Interviewer: How does a small helical binder grip a site that mixes greasy tryptophans, loop backbone and charges of both signs? That is the problem posed by this thioredoxin-like protein from Mucilaginibacter.

The target sequence: MKISLALMFMLLSFGSFAQTTPAPATDVLKTAYTKAQNEHKTVLLMFHASWCGWCKKMTASIEDPTCSKFFDDNYIVVYLDVLERDDKKDLENAGGLDVMKSFNGDPKGGIPFWVFIDANGKALGNSYLPPANGTPATSKDNVGCPAADNEVAYFVSLLKSTSKLTDDQLATIKTRFLKNAPVSSNAN

The starting minibinder: EEVDESLLTPEELAFLRRVAQEAQEDSGPYRHMKEEFKAKFPNSKNFDLFLRIMEREYDEFIESLL

Modelled complex:
Amino acid sequence: MKISLALMFMLLSFGSFAQTTPAPATDVLKTAYTKAQNEHKTVLLMFHASWCGWCKKMTASIEDPTCSKFFDDNYIVVYLDVLERDDKKDLENAGGLDVMKSFNGDPKGGIPFWVFIDANGKALGNSYLPPANGTPATSKDNVGCPAADNEVAYFVSLLKSTSKLTDDQLATIKTRFLKNAPVSSNAN
Amino acid sequence: EEVDESLLTPEELAFLRRVAQEAQEDSGPYRHMKEEFKAKFPNSKNFDLFLRIMEREYDEFIESLL
């Protein structure tokens, strides 16, 4: 449970420990679009849950000191909490699944699901990696947190097309995300 | 589509149960488990069956959250 400075007045109207209800998903996005317009940035929208370890790996990669400034300078990074287990549904942003579906995200494709969105709300690309045969990507093609070579290459291609990141900055991000690959017991 | 877990060897079934639990606790598509299965059971004829079971279990897990 989150504790805020407002909890210091807990003798007031609450009668229990203060807690913060997550904002509705549409309000989160409205704030993000306004900030993206003012700062001339792209929105990077991430759908995540408290149980999701790969979601935490993606956040850790974006916030890693080697590349966090590159993300901060080019993106409004926002999160919507979805798909919580029954005992933690109060963590969810209301309407988050509807927003996910509006960006062609299928919950059965898993999380993290992420979308690059311009400041006017137009989707520019998402975490569904198009198959090599040219058929349209589906939720079965969700890369989630990029880790494998092809997944990271796809993510970096989207970063390049949606930002002013230099090739050197993109190479730094690529190196950081490649570290997410699990150490295989069969690595030779 | 019907999958028959009894076609898995006991060792394959134990592996499946462990990685299914880990995926629900640590999440995401089961994509990394393909390499682990191939490494642990390189001669198995059950790779496609394993993948179908994992996809079904993940779908059921997500459905339980909706």
């Amino acid at each position: 449970m989150k504790i805020s400075l407002a909890l210091m007045f807990m003798l007031l109207s609450f009668g229990s420990f203060a807690q913060t209800t997550p904002a509705p998903a549409t309000d989160v996005l409205k704030t993000a679009y306004t900030k993206a317009q003012n700062e001339h940035k792209t929105v990077l929208l991430m759908f995540h849950a408290s149980w999701c370890g790969w979601c935490k790996k993606m956040t850790a990669s974006i916030e890693d000191p080697t590349c966090s400034k590159f993300f901060d300078d080019n993106y409004i990074v926002v999160y919507l909490d979805v798909l919580e287990r029954d005992d933690k549904k109060d963590l969810e942003n209301a309407g988050g699944l509807d927003v996910m579906k509006s960006f062609n995200g299928d919950p059965k494709g898993g999380i993290p699901f992420w979308v690059f969105i311009d400041a006017n709300g137009k989707a520019l690309g998402n975490s569904y990696l198009p198959p090599a045969n040219g058929t349209p990507a589906t939720s079965k093609d969700n890369v989630g947190c990029p880790a494998a070579d092809n997944e990271v290459a796809y993510f970096v291609s989207l970063l390049k097309s949606t930002s002013k990141l230099t090739d050197d900055q993109l190479a730094t991000i690529k190196t950081r995300f490649l570290k997410n690959a699990p150490v295989s017991s069969n690595a030779n | 589509e019907e999958v028959d877990e009894s076609l898995l060897t006991p060792e394959e079934l134990a592996f499946l149960r462990r990685v299914a639990q880990e995926a629900q606790e640590d999440s995401g598509p089961y994509r990394h488990m393909k390499e682990e299965f191939k490494a642990k059971f390189p001669n198995s004829k059950n790779f496609d069956l394993f993948l179908r079971i994992m996809e079904r279990e993940y779908d059921e897990f997500i459905e339980s959250l909706l």

Designer: Every structure and outcome here is a model prediction, not a measurement. Initially, binder residues 24 to 32 run along the target's W51 to W54 and V143, while the third helix covers its L83, P107 and K108.

Interviewer: Characterise the first round, R31->N with I62->F.

Designer: Predicted binding improves, making this the current lead. In the second helix, N31 trades a salt bridge to the target's E151 for a hydrogen bond and adds a backbone bond to N142. In the third, F62 reaches the target's W51 and G110, plausibly filling that patch better. Either replacement could be responsible.

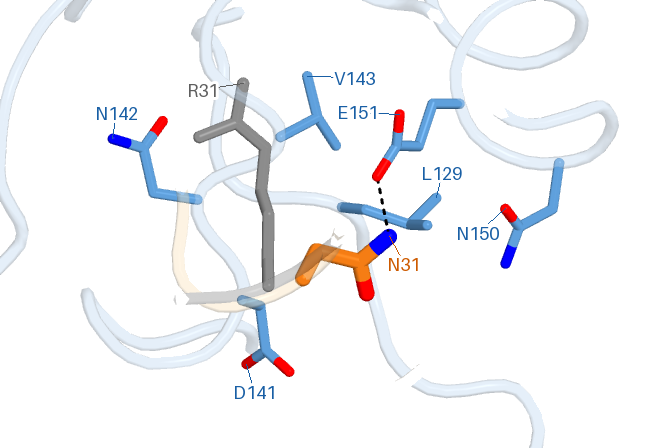
R31->N near the target's N142, V143 and E151, with the old side chain gray, the new one orange and target residues blue. Throughout, dashed lines are the polar contacts of just the one model drawn; some don't hold up in repeat predictions, and the text doesn't count them.

Interviewer: Do E22->R and F62->M do anything to binding?

Designer: Yes, they greatly weaken it in the prediction, leaving no reliable pose. Binder E22 had no lasting contact, so losing the ring at 62 is my suspicion, though unproven.

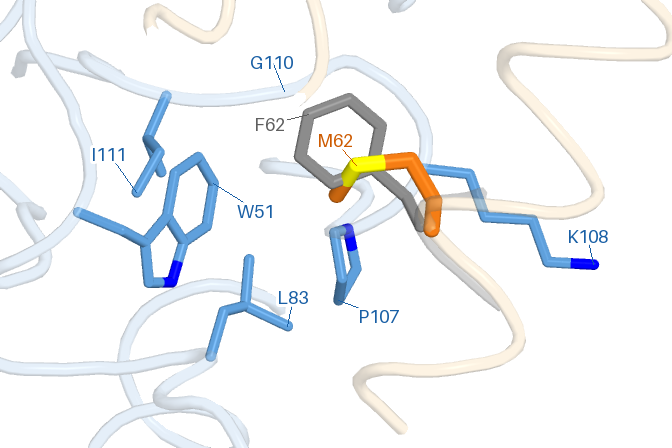
F62->M near the target's W51, L83 and K108.

Interviewer: Is binding worse or better with Q24->R and E36->R?

Designer: Better, as modelled, and both are kept. The contacts don't explain it: binder residue 24 retains its backbone bond to the target's R85, while 36 loses only a faint touch on N186.

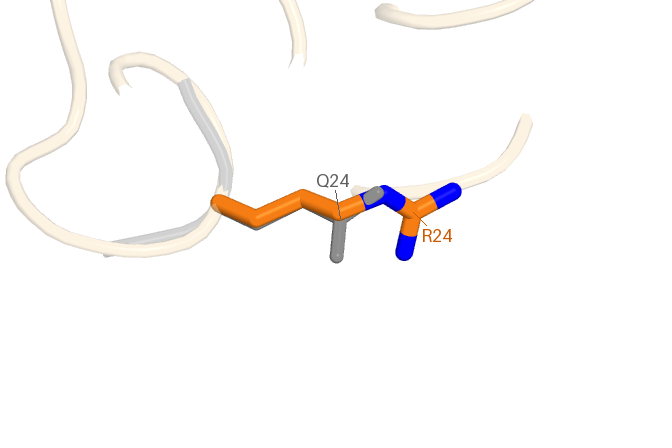
Q24->R, with no target residue close enough to draw.

Interviewer: True or false: the F62->V variant binds less tightly than the current lead.

Designer: True, predicted binding is far weaker, so F62 stays. Valine meets the target's P107 and K108 but loses W51, L83 and G110, and binder N31 sheds hydrogen bonds. Valine seems too small to span this patch.

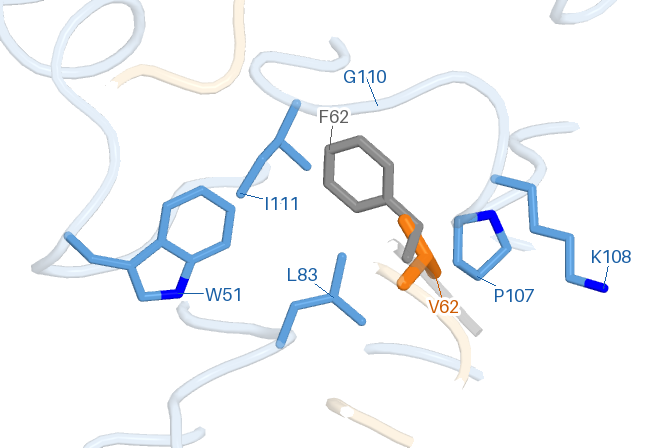
F62->V among the target's W51, L83, P107 and K108.

Interviewer: How would you characterise D26->W with P29->T?

Designer: Predicted binding is impaired, and the pair is dropped. W26, ending the binder's first helix, adds packing against the target's W54 and K57. But loop residue T29 gives up W54 and G144 for N142, and binder N31 loses its hold, perhaps because the loop shifts without proline.

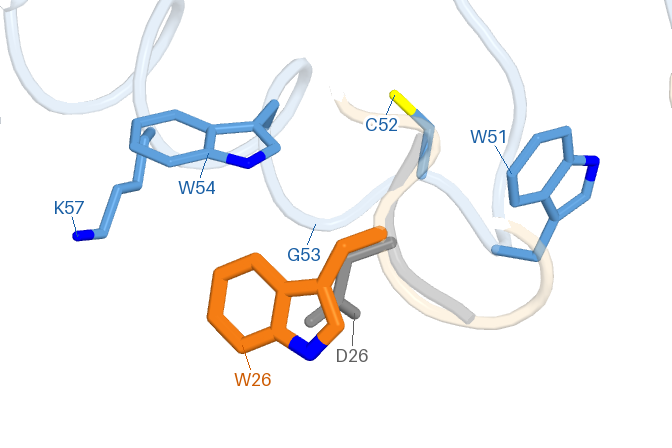
D26->W beside the target's G53, W54 and K57.

Interviewer: Do A23->Y, E35->A and A39->I affect binding at all?

Designer: Yes, they sharply weaken it in the model, so none stays. I39 gains the target's P182, but Y23 finds no stable partner and A35 only grazes A148. Binder N31 loses its bonds to the target's N142 and E151, gaining one to D141. No single culprit emerges.

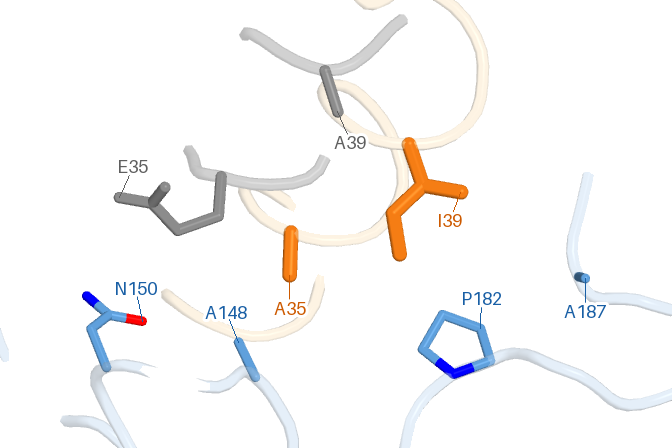
A39->I and E35->A near the target's A148, N150 and P182.

Interviewer: Worse or better with S27->W and A39->W?

Designer: Far worse by prediction, with no credible pose, so both go. The binder's loop serine nestled against the target's W51 and C52 and hydrogen-bonded to I111's backbone. Tryptophan probably cannot fit there, although position 39, previously without steady contact, may contribute.

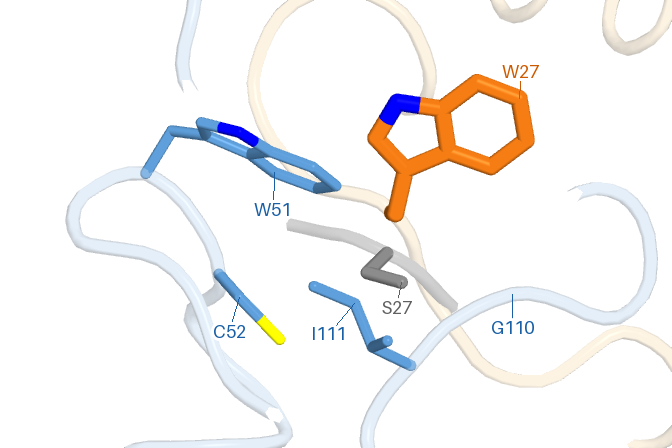
S27->W near the target's W51, C52 and I111.

Interviewer: True or false: D26->K with P29->T binds less tightly than the current lead.

Designer: True, as computed, so neither is kept. K26 retains the backbone bonds to the target's G53 and W54. T29 bonds to the target's N142 but again leaves W54, and binder N31 again loses contacts. Threonine is the common suspect, though not isolated.

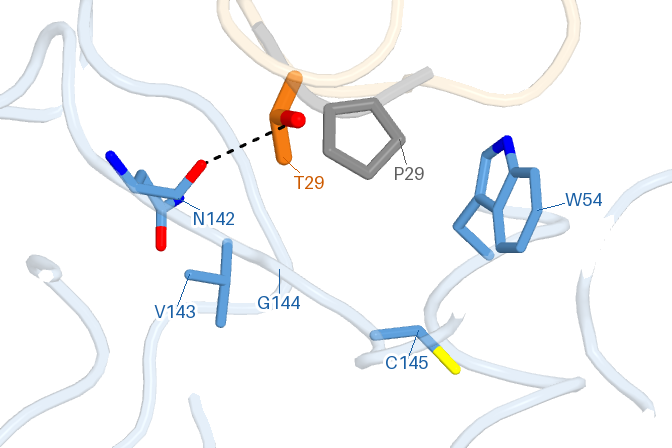
P29->T beside the target's W54, N142 and V143.

Interviewer: Characterise D26->W with H32->R.

Designer: Predicted binding improves, and this becomes the current lead. W26 lies against the target's G53, W54 and K57. R32, in the second helix, keeps W54, hydrogen-bonds to the backbone of V143 and C145, and forms a salt bridge with E151. Arginine's length and charge seem suited to carbonyls beside an acid, though the credit may be shared.

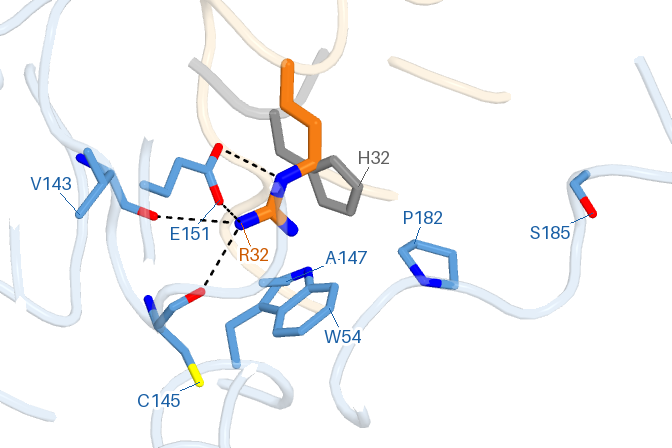
H32->R among the target's W54, V143, C145 and E151.

Interviewer: Do R24->E, K40->A and F61->N change binding?

Designer: Yes, predicted binding falls steeply and the pose becomes uncertain, so all are discarded. Binder K40 was peripheral. More likely causes are the charge reversal at 24, whose backbone bonded to the target's R85, or removing the ring that covered its W51.

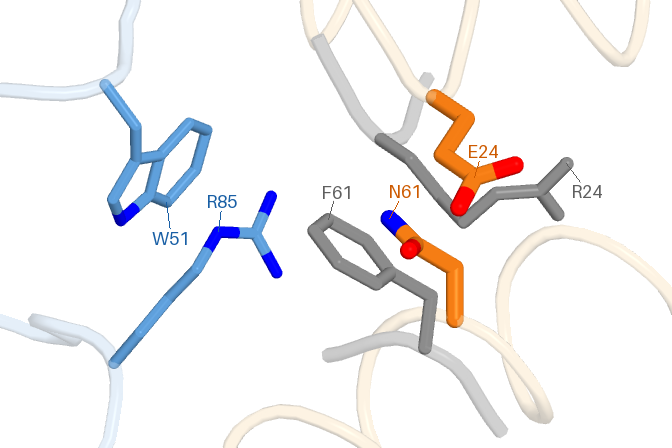
R24->E and F61->N near the target's W51 and R85.

Interviewer: Is binding worse or better with R24->L and F62->W?

Designer: Much worse in the model, so the current lead stands. W62 spreads further, reaching the target's W51, L83 and I111, but L24 loses the bond to R85, and binder E25 its bond to the target's G53. Broader contact evidently guarantees nothing.

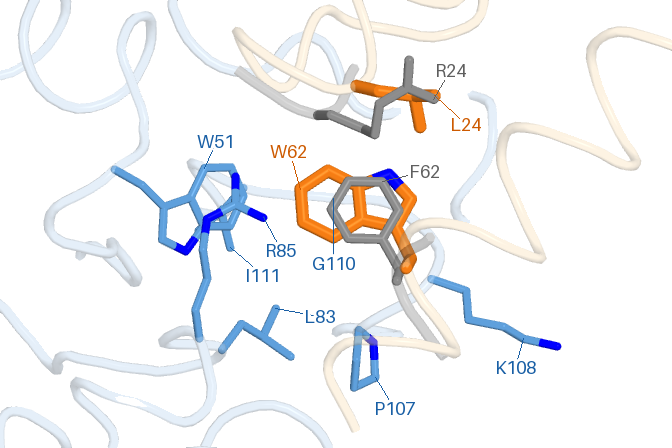
F62->W and R24->L near the target's W51, L83 and R85.

Interviewer: True or false: R32->Y, K40->Q and D59->S together loosen binding.

Designer: True, greatly so by prediction, and none survives. Y32 moves toward the target's A148 and P182, giving up the salt bridge and the bonds to V143 and C145, which is probably the main cost. Q40 stays marginal, and S59 only brushes the target's K108.

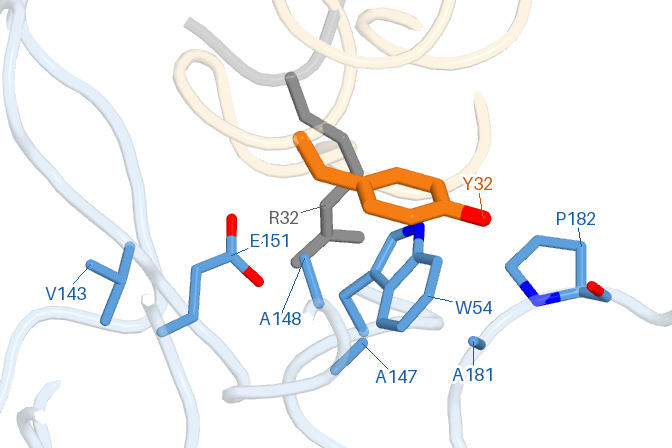
R32->Y near the target's A148, E151 and P182.

Interviewer: Characterise W26->T with N31->E.

Designer: Modelled binding is impaired, so both are dropped. T26 bonds to the target's backbone but lacks tryptophan's packing against W54 and K57. E31 replaces hydrogen bonds to the target's K140 and D141 with a negative charge beside D141, which probably repels it.

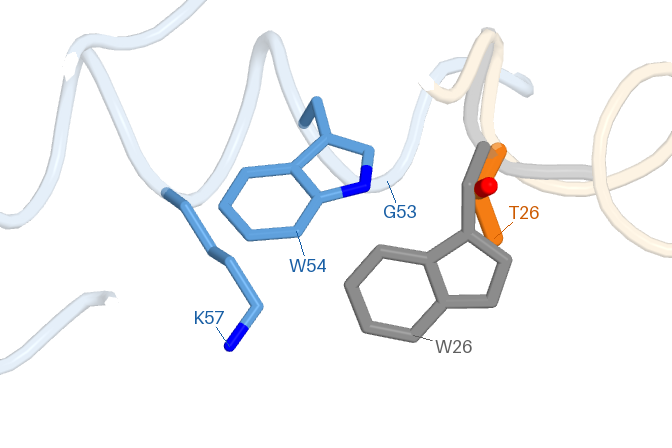
W26->T beside the target's G53, W54 and K57.

Interviewer: Do W26->L and N31->H do anything to binding?

Designer: Not really; the prediction is about level, and the current lead stays. L26 makes only backbone bonds to the target's G53 and W54, and H31 merely skims its K140 and D141. New contacts from binder S27 and Y58 may compensate. Neither W26 nor N31 looks indispensable.

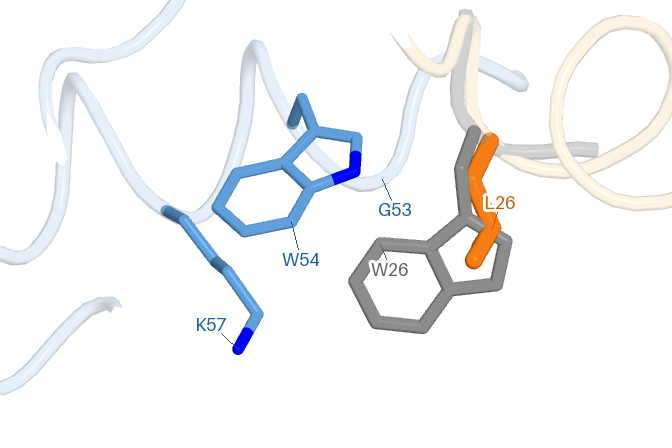
W26->L beside the target's G53, W54 and K57.

Interviewer: Worse or better with R24->N and R32->F?

Designer: Far worse, as predicted, and neither is kept. N24 preserves the backbone bond to the target's R85, while F32 abandons arginine's polar network for the target's A147, A148 and P182. As with tyrosine, a ring seems a poor substitute.

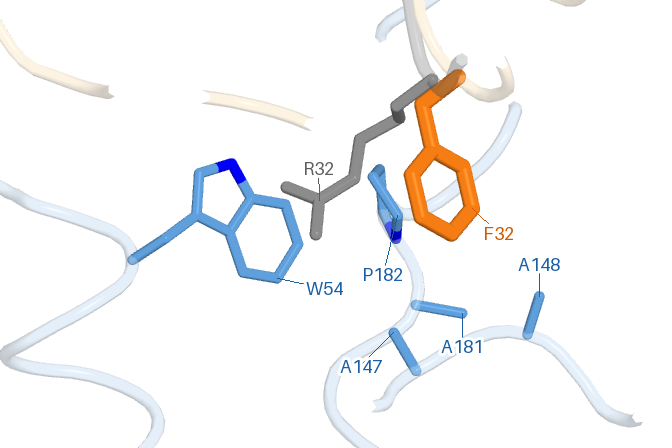
R32->F near the target's A147, A148 and P182.

Interviewer: True or false: the A23->I variant binds less tightly than the current lead.

Designer: False, it is predicted to bind more tightly and is carried forward. Both residues, in the binder's first helix, only graze the target's W51, so the contacts offer no explanation.

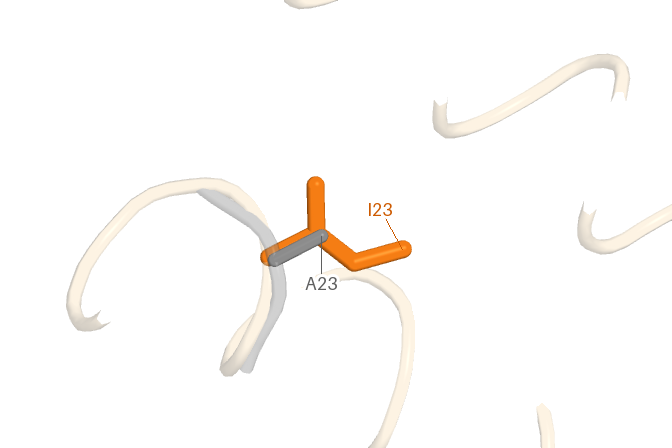
A23->I, with no target residue near enough to draw.

Interviewer: Characterise P29->T, E35->R and Y58->R.

Designer: Predicted binding improves, and all are kept. R35 adds a salt bridge to the target's E151, where glutamate had no steady partner. R58 hydrogen-bonds to the backbone of the target's G109, where tyrosine only brushed K108. T29 adds the target's N142. Threonine accompanied earlier setbacks, so either the arginines outweigh it or its changed surroundings suit it.

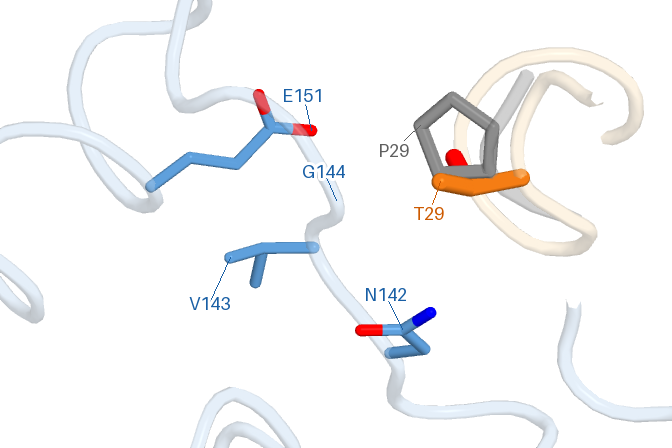
P29->T near the target's N142, V143 and G144.

Interviewer: Which design is best overall?

Designer: That last one, with a confidently modelled interface and predicted binding far better than the start: EEVDESLLTPEELAFLRRVAQEIREWSGTYNRMKRRFKAKFPNSKNFDLFLRIMERERDEFFESLL

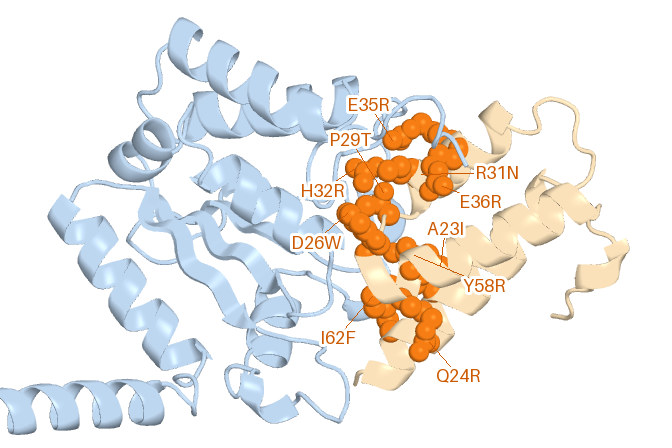
The final complex, with the target pale blue, the binder pale orange and side chains changed from the start as orange spheres.

Interviewer: What does this target want from a binder?

Designer: The predictions favor a binder whose backbone, at positions 24 to 26, bonds to the target's R85, G53 and W54. Tryptophan at 26 adds packing, though a leucine variant holds level. Next comes a small hydrogen-bonding serine at 27, against the target's W51 and I111, and a neutral polar residue at 31.

They favor arginine at 32 and 35 facing the target's E151, and at 58 reaching its G109, with the binder's E55 and E63 pairing with the target's K140 and K108. Phenylalanines at 61 and 62 and leucines at 65 and 66 cover the target's surface around W51, L83 and P107. Isoleucine at 23 is favored for unclear reasons.

The predictions argue against valine at 62 and, less certainly because other replacements came along, against bulk at 27, an acid at 31, aromatic rings at 32, and giving up R24 or F61.